# Shaping an antibody interface against a FliN-like domain

The target is a flagellar motor switch protein FliN-like C-terminal domain-containing protein from Candidatus Curtissbacteria.

Target sequence: MVGKDREDFASGLEGMVRERTGAELADVRALTELDVTELIRDLDVTTNTLLQIERIPKEMRSQDVKGQHLFNCGKVTVLNSVLTLLGQEKVVQAITRRAEAIREDRRREPAVSNF

Starting antibody Fv, numbered sequentially along each chain: VH: QVQLVQSGAEVKKPGSSVKVSCKASGGDILFHHVSWVRQAPGQGLEWMGWILPVADITNYAQKFQGRVIITADESSNTAYMELNSLKSEDTAVYYCAKDEDYLDSSGNFKKTDALVIWGQGTMVTVSS VL: DIVLTQTPLSLPVSLGDQASISCRSSQSVLRSDGEYYLHWYLQKPGQSPKLLIYKVSNRASGVPDRFSGSGSGTDFTLKISRVEAEDLGVYFCSQTGKHYRTTFGAGTKLELK

Predicted starting complex, target first:
Amino acid sequence: MVGKDREDFASGLEGMVRERTGAELADVRALTELDVTELIRDLDVTTNTLLQIERIPKEMRSQDVKGQHLFNCGKVTVLNSVLTLLGQEKVVQAITRRAEAIREDRRREPAVSNF
Amino acid sequence: QVQLVQSGAEVKKPGSSVKVSCKASGGDILFHHVSWVRQAPGQGLEWMGWILPVADITNYAQKFQGRVIITADESSNTAYMELNSLKSEDTAVYYCAKDEDYLDSSGNFKKTDALVIWGQGTMVTVSS
Amino acid sequence: DIVLTQTPLSLPVSLGDQASISCRSSQSVLRSDGEYYLHWYLQKPGQSPKLLIYKVSNRASGVPDRFSGSGSGTDFTLKISRVEAEDLGVYFCSQTGKHYRTTFGAGTKLELK
Repeated sequence: MVGKDREDFASGLEGMVRERTGAELADVRALTELDVTELIRDLDVTTNTLLQIERIPKEMRSQDVKGQHLFNCGKVTVLNSVLTLLGQEKVVQAITRRAEAIREDRRREPAVSNF
Repeated sequence: QVQLVQSGAEVKKPGSSVKVSCKASGGDILFHHVSWVRQAPGQGLEWMGWILPVADITNYAQKFQGRVIITADESSNTAYMELNSLKSEDTAVYYCAKDEDYLDSSGNFKKTDALVIWGQGTMVTVSS
Repeated sequence: DIVLTQTPLSLPVSLGDQASISCRSSQSVLRSDGEYYLHWYLQKPGQSPKLLIYKVSNRASGVPDRFSGSGSGTDFTLKISRVEAEDLGVYFCSQTGKHYRTTFGAGTKLELK
């Protein structure tokens, strides 16, 4: 924690959680270890959805795809913050590393398309 | 294609323990619930518990609480189930199984929350 | 835990018959996403169970369209439009509750008359 008061962080997070998930932060802090596993799976599938959207070049994305992208980016941001608050930073890092490994592999593929 | 391959059959004495392994290939288990389900001869299916390997979080059926330990090893892509204080009624085939992702009609990944991929089963016989 | 009651426990058929298997849950299996987490498996003799239907009506990969699932609330049905020899075995319904706690019905043995 870069000197930030834990209560100041939690206060800002309460508003963001409510806005993005519809849940109150008090409900988040009361989550059991088992409830946390549901958030982890949600982060996993949301991240995989973003990776799928990224296969479509930005200039070729429809309005529906652009809306999906924005929504899922926001959801990842909230889930990362919530899971970090709940002591699951290692899990967030593992999902992030997996996503970056996939992106790196895609960058290494030859640009052979004439389409 | 993901496959789950389990360790071989075991014959055990009452009061001992057994540890069954479940190795995945063709995909990782890290971000999926891996469940253990058993079936006594001529009986139905009985869920024992699961692990979410990335978080090392487990959930056990009440019947097995205190006797079962489910673990996973990320580096070997393997889950394990240990059942302690074995009794003759623990004679069963033990399966590991995991869920899988699917892509819905809107292009979003979801979990089926079903047991999609099953191991071949491991017979554990408990007899004196 | 949610109890699943399957009927019948044994279902003798002739090949080509339609078959229908009921699963009733002791409480709702509806989750907050609006879906019922009720699944169907087939276990053939000497084999591991195989997923047929997930979330009431979705056929798993490779499952023929003669299999269909339906239901809502606490009452669910698996139908086989024309039974083939490869369909014989034990059918289990299953539910995944909160925290992915899983229960199974007792099974329905589909067998030749």

All structures and outcomes here come from prediction, not from measurement.

## The tip of CDR-H3 and the CDR-H2 loop

Is binding predicted to be tighter or looser after swapping heavy Phe109 to Leu? Much looser, so the starting design remains the incumbent. From CDR-H3, Phe109 rests against the target's Val45, Asn48 and Gln52 and makes a backbone hydrogen bond to Thr49. With Leu, no reliable bound arrangement emerges. This helical surface probably needs a broad, flat ring.

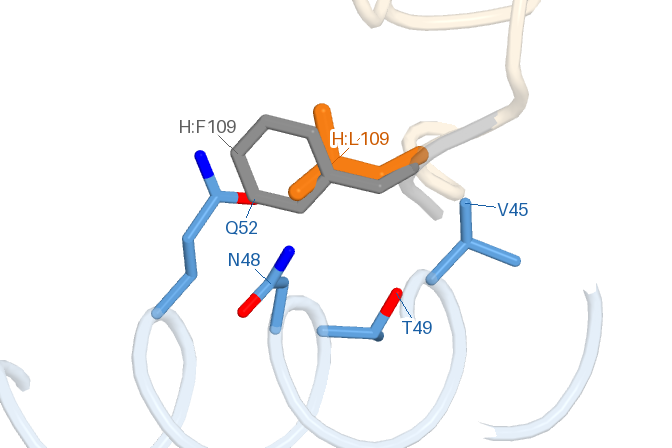
Heavy Phe109 to Leu, with the old side chain gray, the new one orange, and target Val45, Asn48, Thr49 and Gln52 blue. Here and below, any dashes link polar atoms that lie close in one sampled model; the text goes by what most predictions agree on, which may be fewer bonds.

Does swapping heavy Leu52 to Ile make a better predicted binder than the incumbent? No, a far poorer one. Leu52, in CDR-H2, lies against the target's Thr37 and Ile40, whereas the Ile variant cannot be placed with confidence. The two are equally large and similarly hydrophobic, so Ile's branching next to the backbone may be the problem.

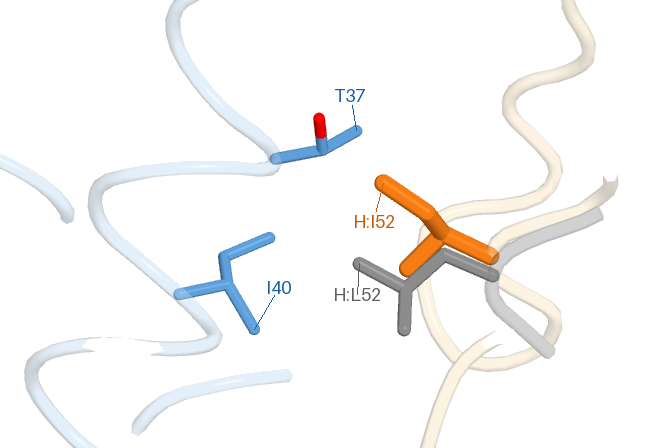
Heavy Leu52 to Ile, with the variant laid onto the earlier pose beside target Thr37 and Ile40.

How is predicted affinity affected by heavy Leu52 to Val? It decreases. The antibody docks differently, and Val52 meets the target's Arg41 and Asp44 instead of Thr37 and Ile40. Val branches early, as Ile does, which strengthens the inference that Leu's shape matters.

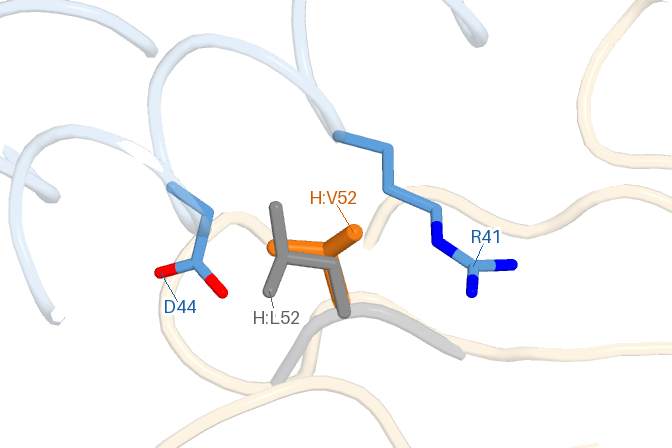
Heavy Leu52 to Val, with the old binder laid onto the new pose beside target Arg41 and Asp44.

What does heavy Ile57 to Asn do to the modelled strength of the complex? Nothing notable, and the incumbent stays. Ile57, also in CDR-H2, touches the target's Glu33 and Thr37, while Asn hydrogen-bonds to Thr37. Light Tyr100 gains contact with Thr37 as heavy Leu52 loses it, and heavy Trp50 and Asn59 leave the target's Leu34. The gains and losses seem to cancel.

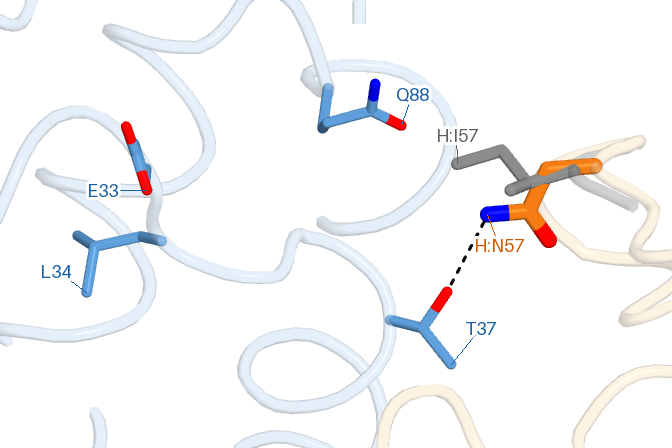
Heavy Ile57 to Asn, shown with target Glu33, Leu34, Thr37 and Gln88.

## The central helix and its flanks

Should we expect tighter or looser binding after heavy Asp101 to Glu? Neither, really, so the swap is dropped. The longer CDR-H3 side chain reaches a hydrogen bond with the target's Asn48, but still holds a negative charge near Asp44. Light His99 also loses its hold on the target's Asp35, which may offset the new bond.

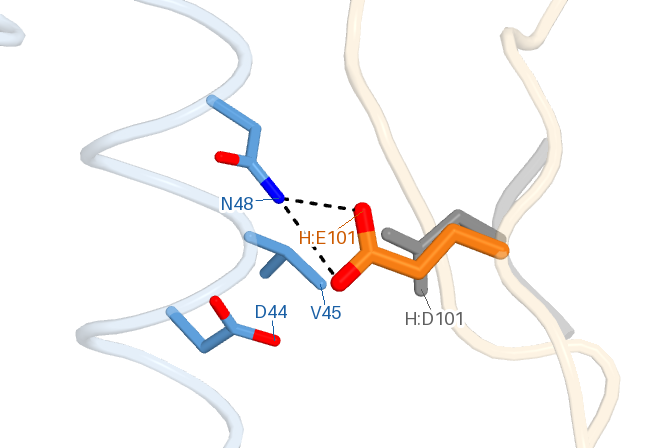
Heavy Asp101 to Glu, near target Asp44, Val45 and Asn48.

With heavy Ile57 to Arg and heavy Lys111 to Tyr together, is the design predicted to beat the incumbent? Yes, it is the better binder, and both swaps carry forward. Arg57 trades Ile's packing against the target's Glu33 and Thr37 for contact with Val36 and a hydrogen bond to Thr37.

In CDR-H3, Lys111 lies along the target's Arg41 and Val45 and forms a salt bridge with Asp44. Tyr covers all three and hydrogen-bonds to Asp44, without putting a positive charge beside Arg41. Both changes look chemically helpful, but this trial cannot divide the credit.

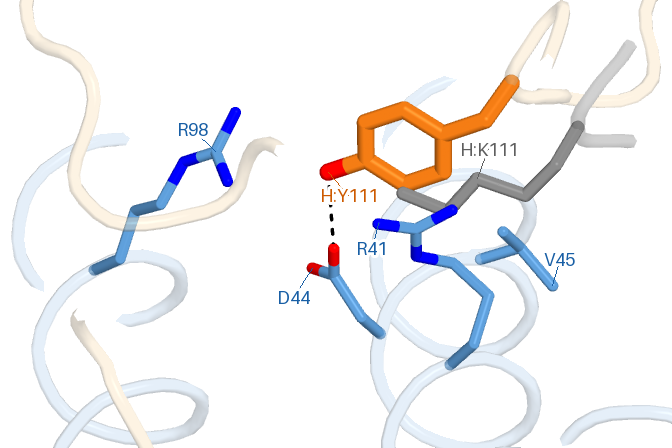
Heavy Lys111 to Tyr, among target Arg41, Asp44, Val45 and Arg98.

What happens to computed affinity with heavy Arg57 to Trp plus light His99 to Phe? It falls sharply, and the pair is discarded. In the incumbent, Arg57 touches the target's Val36 and hydrogen-bonds to Thr37, while His99 in CDR-L3 hydrogen-bonds to Asp35. The variant has no dependable pose. Phe cannot donate that bond and Trp may be too bulky, so either swap could be responsible.

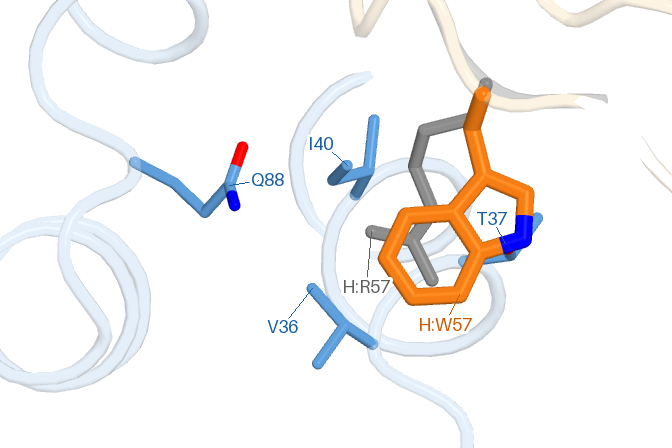
Heavy Arg57 to Trp, shown with target Val36, Thr37, Ile40 and Gln88.

What does heavy Phe109 to Val do to the predicted complex? It weakens it greatly. Phe spans the target's Val45, Asn48 and Thr49, but Val reaches only Asn48 and loses the backbone bond to Thr49. The pose shifts, taking heavy His33 off the target's Arg41 and heavy Tyr111 off Asp44. Together with the Leu result, this suggests that hydrophobicity alone cannot replace the ring.

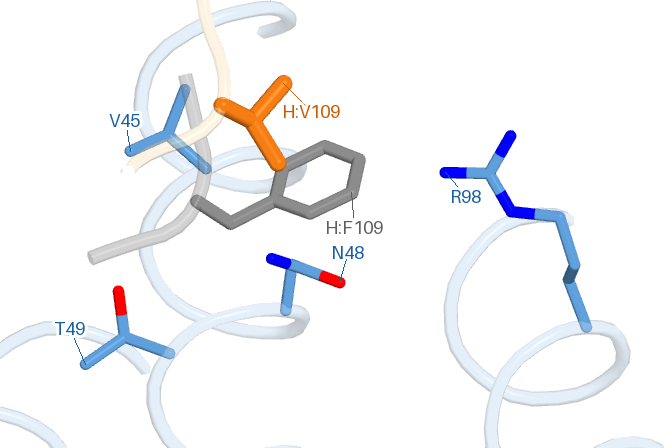
Heavy Phe109 to Val, with target Val45, Asn48, Thr49 and Arg98.

## The CDR-L1 edge

Is modelled binding tighter or looser after light Ser32 to Tyr? About the same, so Ser stays. Its hydrogen bond to the target's Glu38 gives way to a glancing contact from Tyr. That bond apparently contributes little, and the ring finds no useful surface to cover.

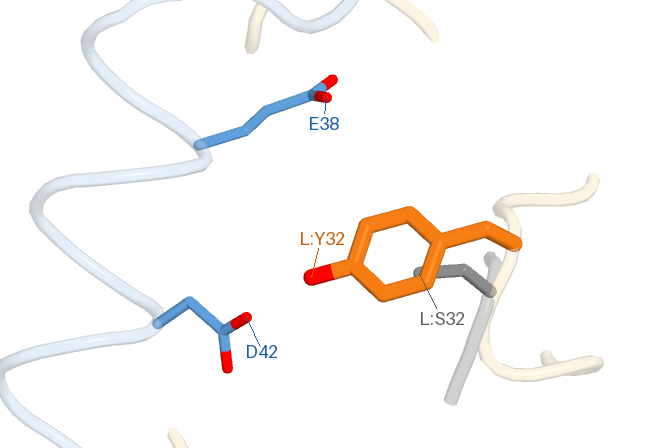
Light Ser32 to Tyr, beside target Glu38 and Asp42.

Would light Arg31 to Gln be expected to bind better than the incumbent? Yes, and this version becomes the incumbent. Neither side chain touches the target consistently, and the one contact change is that heavy His33 stops packing against the target's Arg41. The contacts do not explain the gain, though an indirect effect of charge or loop shape is possible.

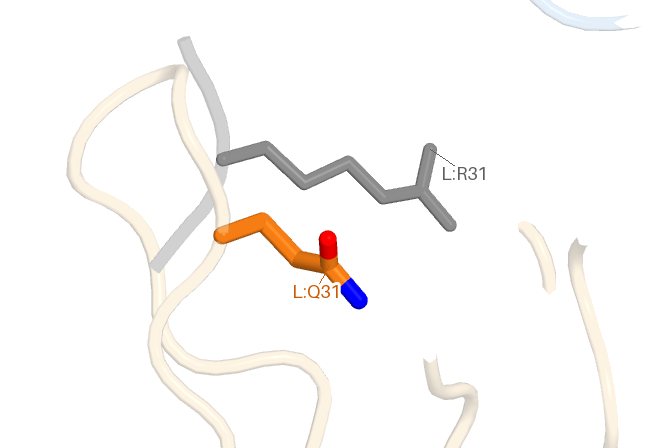
Light Arg31 to Gln, with no target residue close enough to be drawn.

## The patch from Val91 to Arg98

How does predicted affinity respond to heavy Phe31 to Asn? It drops steeply. From CDR-H1, Phe31 covers the target's Ala94, Ile95 and Arg98. Asn abandons them and hydrogen-bonds to Asp44, while heavy His33 and Arg57 lose their bonds to the target's Arg41 and Thr37. A small polar group seems a poor exchange for a ring on this largely nonpolar patch.

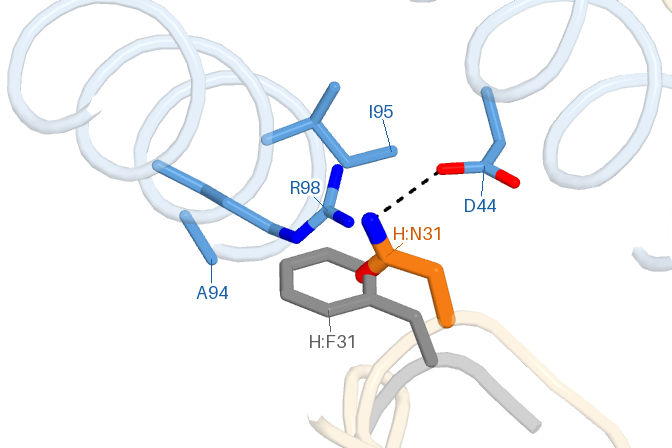
Heavy Phe31 to Asn, shown with target Asp44, Ala94, Ile95 and Arg98.

What does heavy Val54 to Ile do to the computed strength of the complex? It weakens it severely. Val54 in CDR-H2 only grazes the target's Val91 and Ala94, and Ile sits more fully against both. The contacts do not account for the loss, although the extra carbon might crowd a close fit.

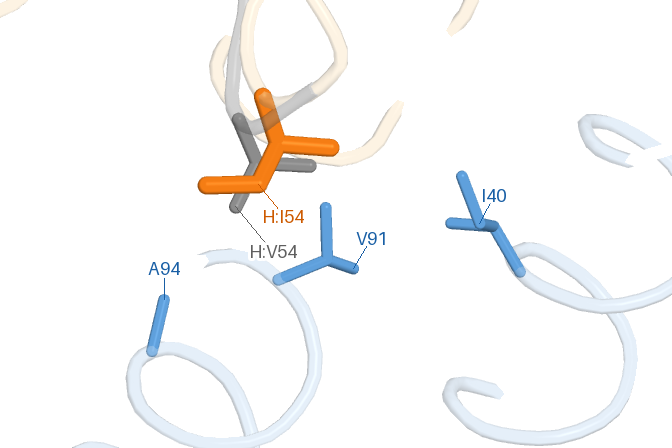
Heavy Val54 to Ile, facing target Ile40, Val91 and Ala94.

Does the prediction show tighter or looser binding after heavy Val54 to Ala with heavy Leu103 to Val? Far looser, and neither is kept. Ala54 still brushes the target's Val91 but no longer reaches Ala94, and Val103 in CDR-H3 touches Gln52 just as Leu does. These small contact changes leave the drop unexplained, and neither swap can be singled out.

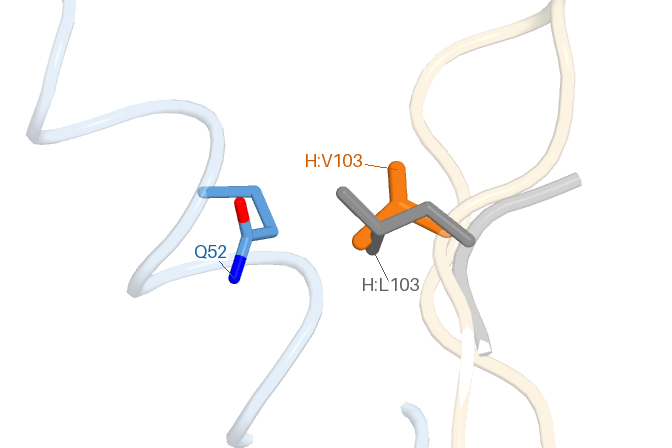
Heavy Leu103 to Val, next to target Gln52.

## CDR-H3 and CDR-H1 around Asp44

Is the heavy Asp101 to Tyr version a better binder than the incumbent in the model? Yes, and it takes over. Asp101 has no lasting target contact in the incumbent. Tyr packs against the target's Asp44 and Val45 and hydrogen-bonds to Asp44, Asn48 and Arg98. Heavy Phe109 also picks up the target's Gln52 as heavy Leu103 leaves it.

Since Glu reaches Asn48 without benefit in the earlier trial, length alone seems insufficient. Tyr's advantage probably lies in an uncharged ring whose hydroxyl both donates and accepts hydrogen bonds.

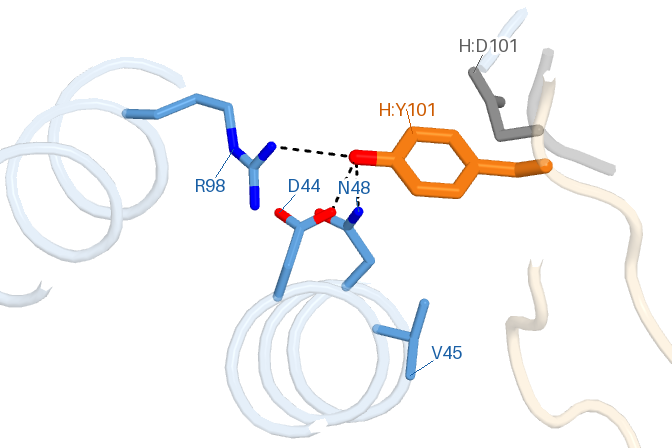
Heavy Asp101 to Tyr, among target Asp44, Val45, Asn48 and Arg98.

What is the expected effect on affinity of heavy Phe31 to Gly with heavy Tyr111 to Trp? A large decrease, so the incumbent stands. Phe31 covers the target's Asp44, Ala94, Ile95 and Arg98, while Gly merely skims Arg41, Asp44 and Arg98. Trp111 keeps Tyr's packing but hydrogen-bonds to the backbone of Arg41 instead of to Asp44.

The target's Arg98 gains a salt bridge with heavy Asp28 and loses its bond to heavy Tyr101. The Asn31 result makes the missing Phe a plausible cause, but Trp is never tested alone.

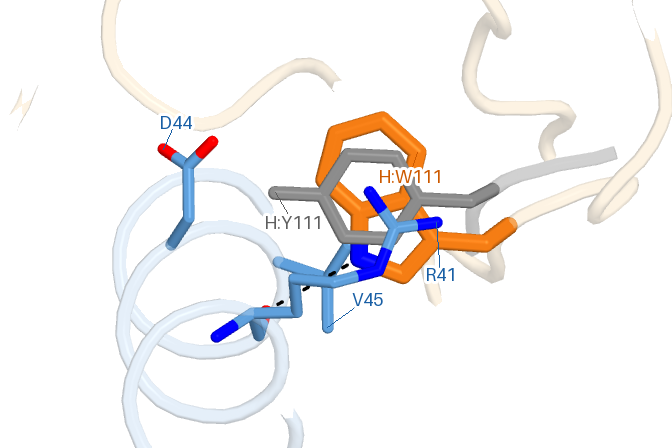
Heavy Tyr111 to Trp, against target Arg41, Asp44 and Val45.

What does heavy Ser106 to Gly do to the predicted strength of the complex? Little or nothing, so Ser is retained. Both residues make only faint contact from CDR-H3 with the target's Gln68, suggesting that this side chain matters little.

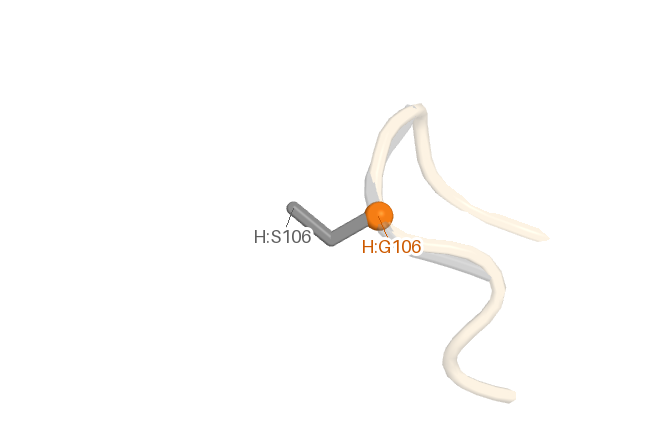
Heavy Ser106 to Gly, with no target residue near enough to be drawn.

## What this target wants from a binder

The best design carries heavy Ile57 to Arg, Asp101 to Tyr and Lys111 to Tyr, plus light Arg31 to Gln. It is predicted to bind far better than the start, with a confidently modelled interface.

Final sequence: VH: QVQLVQSGAEVKKPGSSVKVSCKASGGDILFHHVSWVRQAPGQGLEWMGWILPVADRTNYAQKFQGRVIITADESSNTAYMELNSLKSEDTAVYYCAKDEYYLDSSGNFKYTDALVIWGQGTMVTVSS VL: DIVLTQTPLSLPVSLGDQASISCRSSQSVLQSDGEYYLHWYLQKPGQSPKLLIYKVSNRASGVPDRFSGSGSGTDFTLKISRVEAEDLGVYFCSQTGKHYRTTFGAGTKLELK

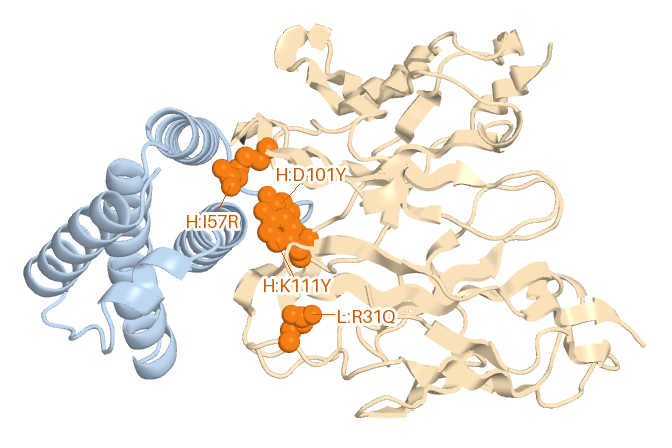
The whole final complex, with the target pale blue, the binder pale orange and the changed side chains as orange spheres.

The predictions favor aromatic side chains along the target helix from Arg41 to Gln52. Heavy Phe109 covers Val45, Asn48 and Gln52, while heavy Tyr101 and Tyr111 combine packing with hydrogen bonds to Asp44. Heavy Phe31 covers the neighboring Ala94, Ile95 and Arg98. In CDR-H2, shape appears decisive, with Leu52 preferred against the target's Ile40 and Val54 against Val91.

The favored design also pairs heavy Asp99 and Asp113 with the target's Arg41 and light His99 with Asp35, though these contacts are not tested individually. Heavy Arg57 bonds to the target's Thr37, but its benefit, like that of Tyr111, is seen only when the two arrive together. Gln is preferred to Arg at light 31 for unclear reasons, while heavy 106 and light 32 tolerate the swaps tried.

The predictions argue against smaller side chains at heavy 31 and 109, early branching at heavy 52, added bulk at heavy 54, and an acid at heavy 101 where Tyr can face the target's Asp44.